The target is a nuclear transport factor 2 family protein from Pseudomonadota.

Target sequence: MFPWIRLATTAALATVLFSPAAWSATGGKDAADAAAVVTAFNAAVTGRDLEKATAYFAPGSVQFSLRPAHPGTGGEQSESLTTELRTHWMMVGSVLISATKVYSRKAEILDTRAEGDIATVWTKVTTVTERADKAEKKTDAFVEVYLMVRKDDRWMIGAIVDNRRPNDVGIGKP

Starting minibinder: NEKVRILRDALYYIWDNYLDSDADNPEERKRTMIEALRRLLEYIDSNPSLFSGEYKDDMDEVKSDIEELLAYLESE

Modelled complex:
Amino acid sequence: MFPWIRLATTAALATVLFSPAAWSATGGKDAADAAAVVTAFNAAVTGRDLEKATAYFAPGSVQFSLRPAHPGTGGEQSESLTTELRTHWMMVGSVLISATKVYSRKAEILDTRAEGDIATVWTKVTTVTERADKAEKKTDAFVEVYLMVRKDDRWMIGAIVDNRRPNDVGIGKP
Amino acid sequence: NEKVRILRDALYYIWDNYLDSDADNPEERKRTMIEALRRLLEYIDSNPSLFSGEYKDDMDEVKSDIEELLAYLESE
């Protein structure tokens, strides 16, 4: 076998590895697919389909927030970490569905990077909330970063981090 | 168990946000609170495997608290 034939085999693998367009296209498609999951998650929440929304969460997924999503809970519940993410979003979402005429989450993709089976998706989330019991529309916006994992060719949400402004209401103990 | 704590936090959140918040329509607030409590019960009842095992007693206690609050609000 000629040495250059082994080089050609290596070059075929190296072409995949050397080609920024091929790696970018692989990272580009993977990045686009990861971002599409983030968009679909926020669309499912907006559509009030909590089963669909929470199905995007990987087992063991977590959320870290700079402020608690529900100020007024006391003790350890005022912490910024949530480790039962599916349960959390199902219960919070059930409250939101009941209490609102409108709850929308629109995620503008700011940046996405994928490498192998991990990706980051940086978003600006705009929420619009209209309560069922009050003629008042509230708009909020914040940065939300998703750490994505791919398992069995499915991109899933492994972690969410947001930078909502701190609101120190962690005085109430249960 | 974090699942039980999340459920209790959701219950407290419902209570704190609907009873202490300013509302244009107090009867609509009560109706939405009743609906939220019913959705929590439906989630619990539809997902028994998530709340079974060594935490069943704690879950039964929280479920009873939800049912008691629901009954109170419906009797008003």
């Amino acid at each position: 076998m000629f040495p250059w034939i082994r080089l050609a085999t290596t070059a075929a693998l190296a072409t995949v590895l050397f080609s920024p367009a091929a790696w970018s296209a692989t990272g580009g498609k993977d990045a686009a697919d990861a971002a599409a999951v983030v968009t679909a998650f926020n669309a499912a929440v907006t559509g009030r389909d909590l089963e669909k929304a929470t199905a995007y969460f990987a087992p063991g997924s977590v959320q870290f927030s700079l402020r608690p999503a529900h100020p007024g809970t006391g003790g350890e519940q005022s912490e910024s970490l949530t480790t039962e993410l599916r349960t959390h979003w199902m219960m919070v979402g059930s409250v939101l569905i009941s209490a609102t005429k409108v709850y929308s989450r629109k995620a503008e993709i700011l940046d996405t990077r994928a490498e192998g089976d991990i990706a980051t998706v940086w978003t600006k989330v705009t929420t619009v909330t209209e309560r069922a019991d009050k003629a008042e529309k509230k708009t909020d916006a914040f940065v939300e970063v998703y750490l994505m994992v791919r398992k069995d060719d499915r991109w899933m949400i492994g972690a969410i981090v947001d930078n909502r402004r701190p609101n120190d209401v962690g005085i109430g103990k249960p | 168990n974090e699942k039980v704590r999340i459920l209790r936090d959701a219950l407290y959140y419902i209570w704190d946000n609907y009873l202490d918040s300013d509302a244009d329509n107090p009867e609509e607030r009560k109706r939405t609170m009743i609906e939220a409590l019913r959705r929590l019960l439906e989630y619990i009842d539809s997902n028994p495997s998530l709340f079974s095992g060594e935490y069943k007693d704690d879950m039964d206690e929280v479920k009873s608290d939800i049912e008691e609050l629901l009954a109170y609000l419906e009797s008003e």

All structures here are models, and every gain, loss or tie in binding is computed rather than measured.

The first candidate makes the swap L7->M in the binder's first helix, where the leucine rests against target M91. Predicted affinity is essentially unchanged. The methionine only grazes target T87 and M91, while binder K3 and D9 lose their contacts. One greasy side chain seems to serve about as well as the other, and the starting design remains the baseline.

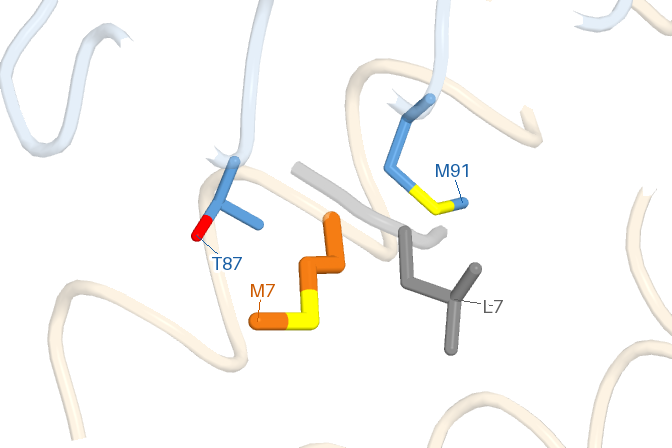
L7->M beside target T87 and M91, with the old side chain gray, the new one orange and target residues blue. Dashes in these pictures mark polar contacts in a single prediction; some don't hold up in repeat predictions, and the text doesn't count them.

Next, R5->Y comes with D24->W. Binder R5 has no steady partner, whereas D24, in a loop, lies against target K134 and hydrogen-bonds to the backbone of D133 and A135. Predicted affinity decreases sharply, and no reliable binding mode emerges. A bulky indole may disturb this close loop pairing, though the tyrosine could share the blame.

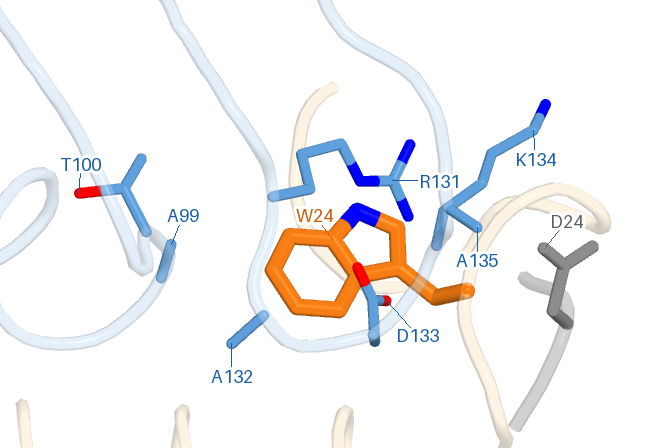
D24->W, laid onto the earlier design's pose, near target D133, K134 and A135.

D24->Y changes the same loop residue, alongside Y43->V in the second helix, where the tyrosine covers target M90 and M91. The candidate ranks worse, and its placement is uncertain. Valine probably cannot reach across the methionines, and a ring at 24 may again be awkward.

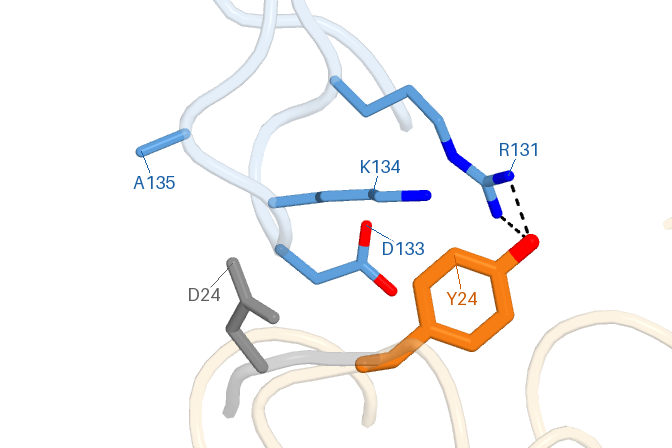
D24->Y with target R131, D133, K134 and A135.

R39->L replaces a second-helix arginine that lies along target S94 and hydrogen-bonds to S98. The swap is predicted to be harmful. The model cannot settle on a complex, but leucine has no way to make that hydrogen bond, so these serines likely prefer a long, polar partner.

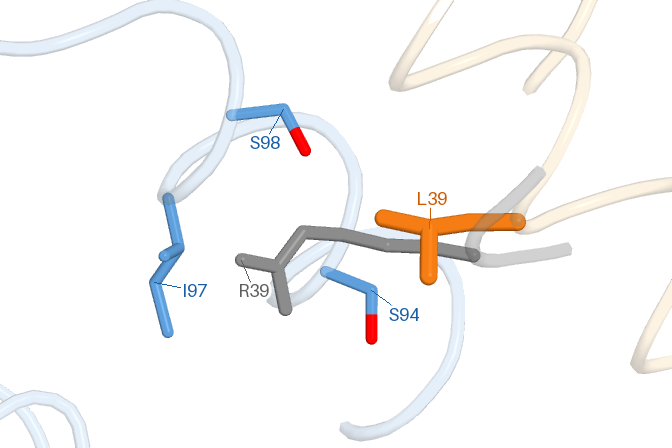
R39->L near target S94, I97 and S98.

Earlier in that helix, R29->N and T32->K alter the residues touching target D133 and S98, respectively. Predicted affinity is lower, with no dependable arrangement of the chains. Removing a positive charge near D133 could hurt, as could fitting a long lysine into the threonine's space.

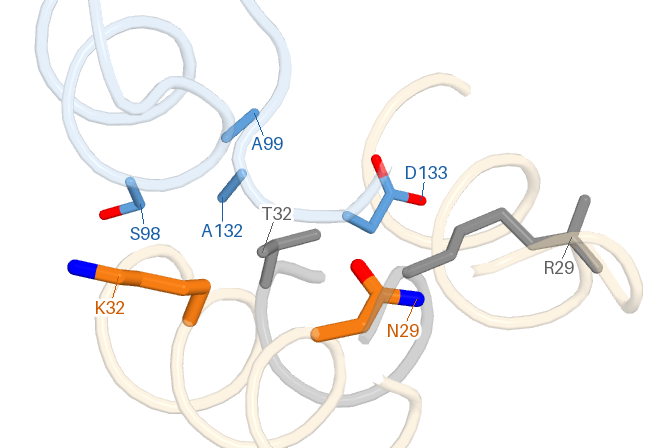
T32->K and R29->N with target S98, A99, A132 and D133.

The binder's K3 forms a salt bridge with target E84, and its E28 sits against target A132 and D133. Combining K3->E with E28->Y decreases predicted affinity and leaves the docking unresolved. Glutamate at 3 would face a like charge, although the ring at 28 may matter as much.

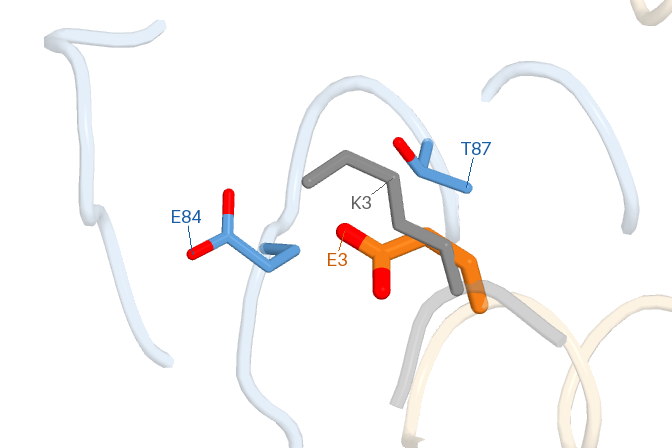
K3->E near target E84 and T87.

K3->A, on its own, trims that same bridging lysine to a methyl group. It is predicted to be harmless, though no improvement, so the baseline stands. The alanine just brushes target T87 and M91, and binder D9 leaves target T73. The salt bridge appears to be dispensable.

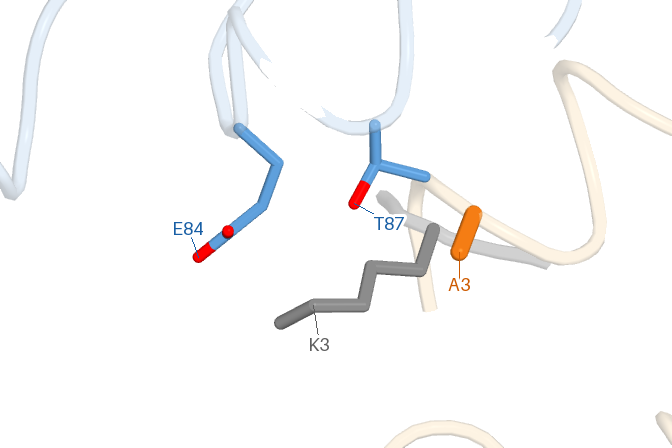
K3->A near target E84 and T87.

K3->V revisits the position together with D9->I, which replaces a first-helix aspartate lying against target T73. Predicted affinity increases substantially, and this becomes the baseline. V3 makes only glancing contact, but I9 packs against target H70 and V92. Binder Y13 shifts from target V95 to V92 and hydrogen-bonds to H70, while binder N17 gains a hydrogen bond to target R131. A hydrophobe plausibly suits this patch better than a carboxylate, though neither swap is tested alone.

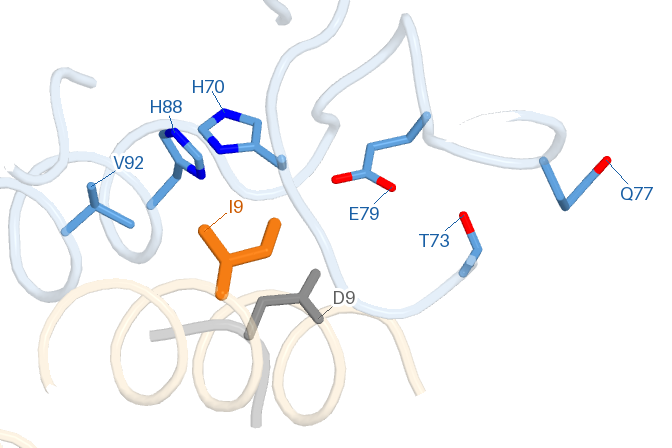
D9->I among target H70, T73, H88 and V92.

On this baseline, Y12->F removes the hydroxyl from a first-helix ring touching target P71, and A36->I enlarges a second-helix residue facing target V95. The pair ranks much worse and yields no trustworthy complex. The first change is modest, so I suspect the isoleucine, which may hold the helices apart where alanine lets them meet.

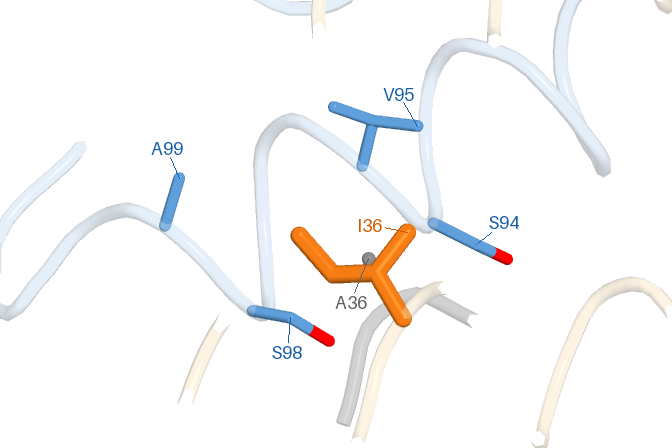
A36->I facing target S94, V95, S98 and A99.

N17->Q lengthens the first-helix amide bonded to target R131, while T32->Q replaces the threonine against target S98 and A99. Predicted affinity is far lower. Q17 loses the hydrogen bond and scarcely reaches target A99. Q32 lies on target S98 and A132, and binder E35 and R39 give up their packing and hydrogen bond, respectively, with S98. The extra length seems to spoil the fit at one or both sites.

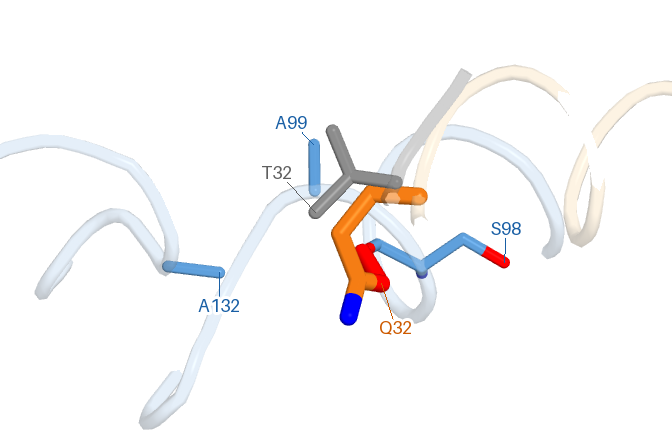
T32->Q with target S98, A99 and A132.

Y12->R and A36->V return to the residues against target P71 and V95. Together they are predicted to be very harmful, and the binder finds no well-defined position. Both candidates with a branched residue at 36 fare badly, which fits a tight space there, but each also changes Y12.

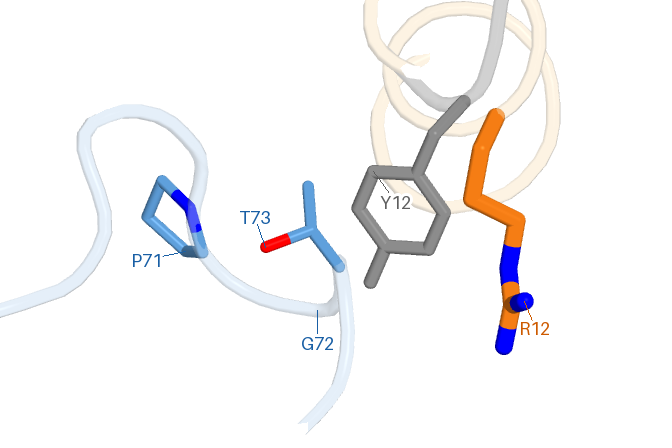
Y12->R near target P71, G72 and T73.

E28->L puts a hydrophobe in place of the second-helix glutamate that meets target A132 and D133. Predicted affinity decreases. Leucine keeps A132 but loses D133, and binder A10 and T32 come away from target M91 and A99. This polar loop edge may be better matched by a longer, water-friendly side chain.

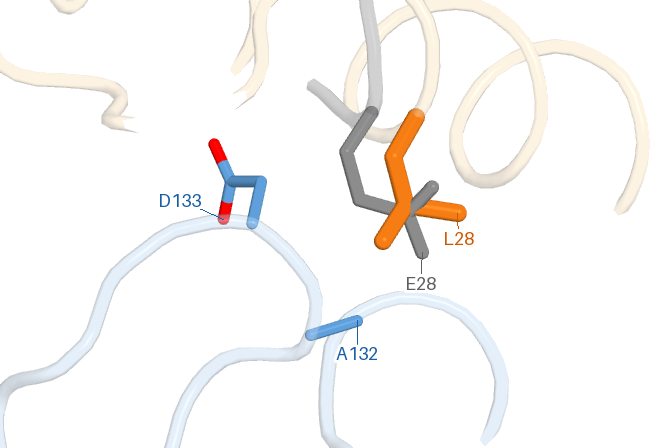
E28->L beside target A132 and D133.

Binder I6, in the first helix, nestles among target E84, T87, H88 and M91. Shortening it with I6->V, while N17->R replaces the partner of target R131, ranks much worse. Valine retains only H88 and M91. R17 hydrogen-bonds to the backbone of target I171 but brings its positive charge close to R131. Thinner packing and repulsion probably both contribute.

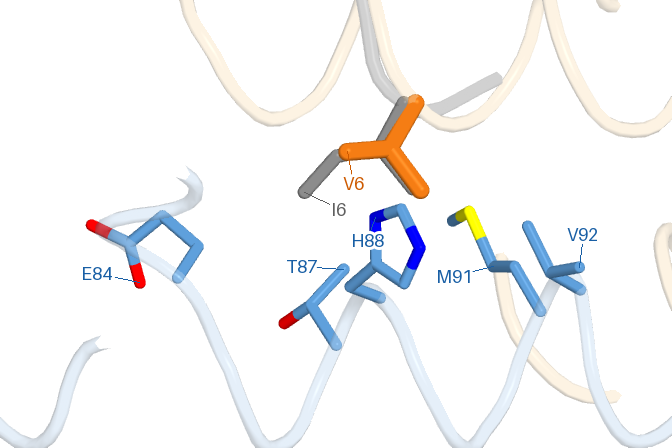
I6->V among target E84, T87, H88 and M91.

A10->G and Y43->H both involve target M91: the alanine touches it from the first helix, and the tyrosine spans it along with M90 and T87, hydrogen-bonding to the threonine. Predicted affinity falls steeply, with no convincing bound structure. Glycine may loosen the helix, and histidine would offer the methionines a smaller, more polar ring.

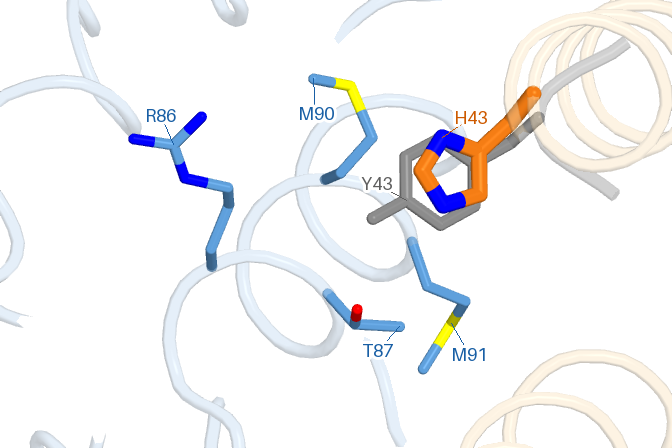
Y43->H near target R86, T87, M90 and M91.

I9->D restores the aspartate where isoleucine meets target H70 and V92, and T32->S takes a methyl from the contact with target S98 and A99. This candidate ranks worse. D9 touches H70 and T73 but not V92, S32 barely reaches its neighbors, and binder Y13 loses its hydrogen bond to H70. That supports a hydrophobe at 9, though the serine may cost something too.

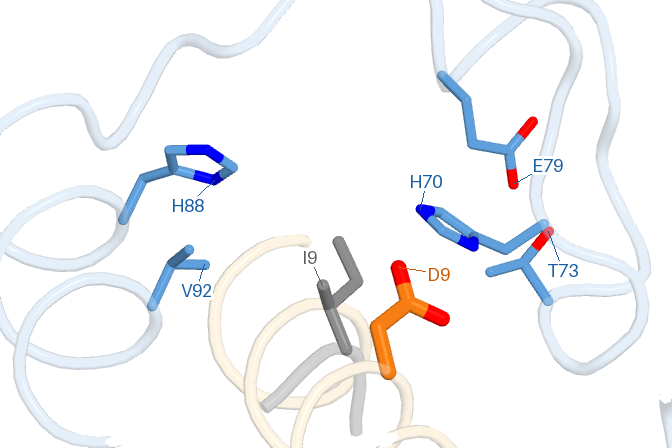
I9->D with target H70, T73, H88 and V92.

Y12->I replaces the ring against target P71, and D24->Q changes the residue paired with the target's D133–A135 loop. Predicted affinity is lower. Q24 preserves the aspartate's contacts, while I12 moves to target H70 and binder Y13 loses its hydrogen bond there. The visible disruption is around position 12, but the lost negative charge near target K134 could also count.

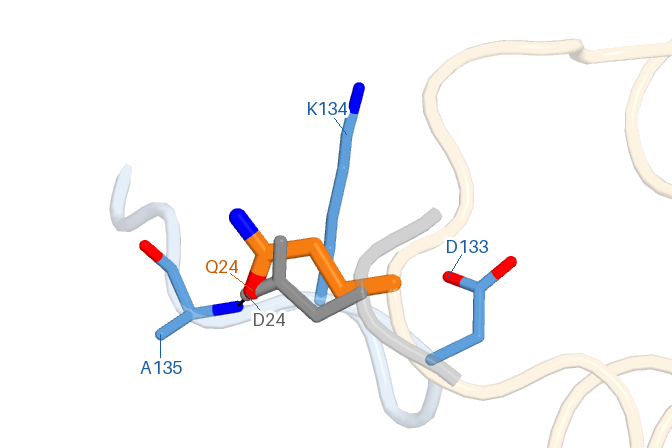
D24->Q alongside target D133, K134 and A135.

L50->F changes a residue in the loop after the second helix, where leucine only skims target T87. The swap is predicted to be helpful and joins the baseline. Phenylalanine reaches target M91, and the gain likely comes from laying an aromatic face against that methionine.

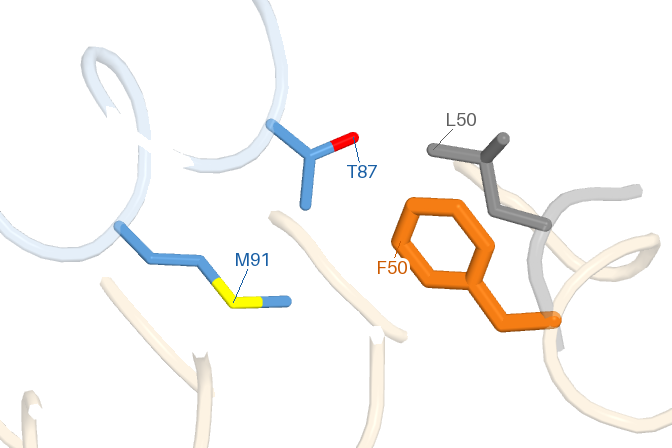
L50->F near target T87 and M91.

Y12->N and Y13->M replace neighboring first-helix rings, with Y12 now against target G72 and Y13 touching target H70, V92, G170 and I171. Predicted affinity is higher, and both swaps are kept. N12 hardly touches G72, while M13 settles against target V92 and V95. A flexible hydrophobe may fit these valines better, although binder R29 loses both its salt bridge to target D133 and its unfavorable closeness to R131, so the cause is not isolated.

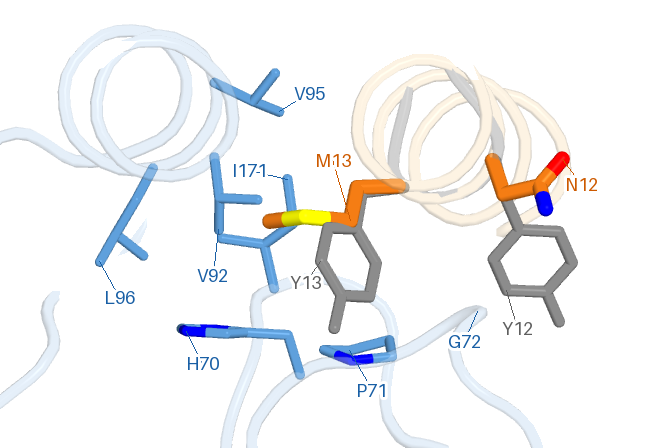
Y13->M and Y12->N with target H70, G72, V92 and V95.

That candidate is the best overall. It carries K3->V, D9->I, Y12->N, Y13->M and L50->F, and ranks far better than the start, with a confidently modelled interface.

Final minibinder: NEVVRILRIALNMIWDNYLDSDADNPEERKRTMIEALRRLLEYIDSNPSFFSGEYKDDMDEVKSDIEELLAYLESE

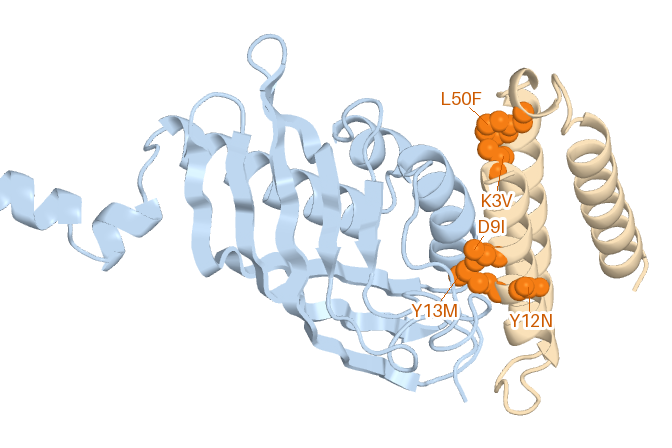
The final complex, with the target pale blue, the binder pale orange and side chains that differ from the start as orange spheres.

The predictions favor a binder that covers the target's hydrophobic helical face. Binder I6, L7, A10, L40, Y43 and F50 surround target M91, while M13, I14 and A36 meet target V95. They favor aromatics at 43 and 50, isoleucine at 6, a flexible hydrophobe at 13 and a small residue at 36. A hydrophobe also looks preferable at 9, although I9 ends up against target T73. Position 3 needs no positive charge, and 12 can do without its ring when 13 is methionine.

At the rim, the predictions favor polar partners: binder R39 for target S98, N17 for target R131, E28 beside target A132 and D133, and backbone pairing of binder D24 and N25 with target D133. Threonine fares best of the residues tried at 32. The clearest things to avoid are leucine at 28 or 39. On the weaker evidence of paired swaps, the predictions also disfavor rings at 24, branching at 36, smaller residues at 6, 10 or 43, and like charges facing target E84 or R131.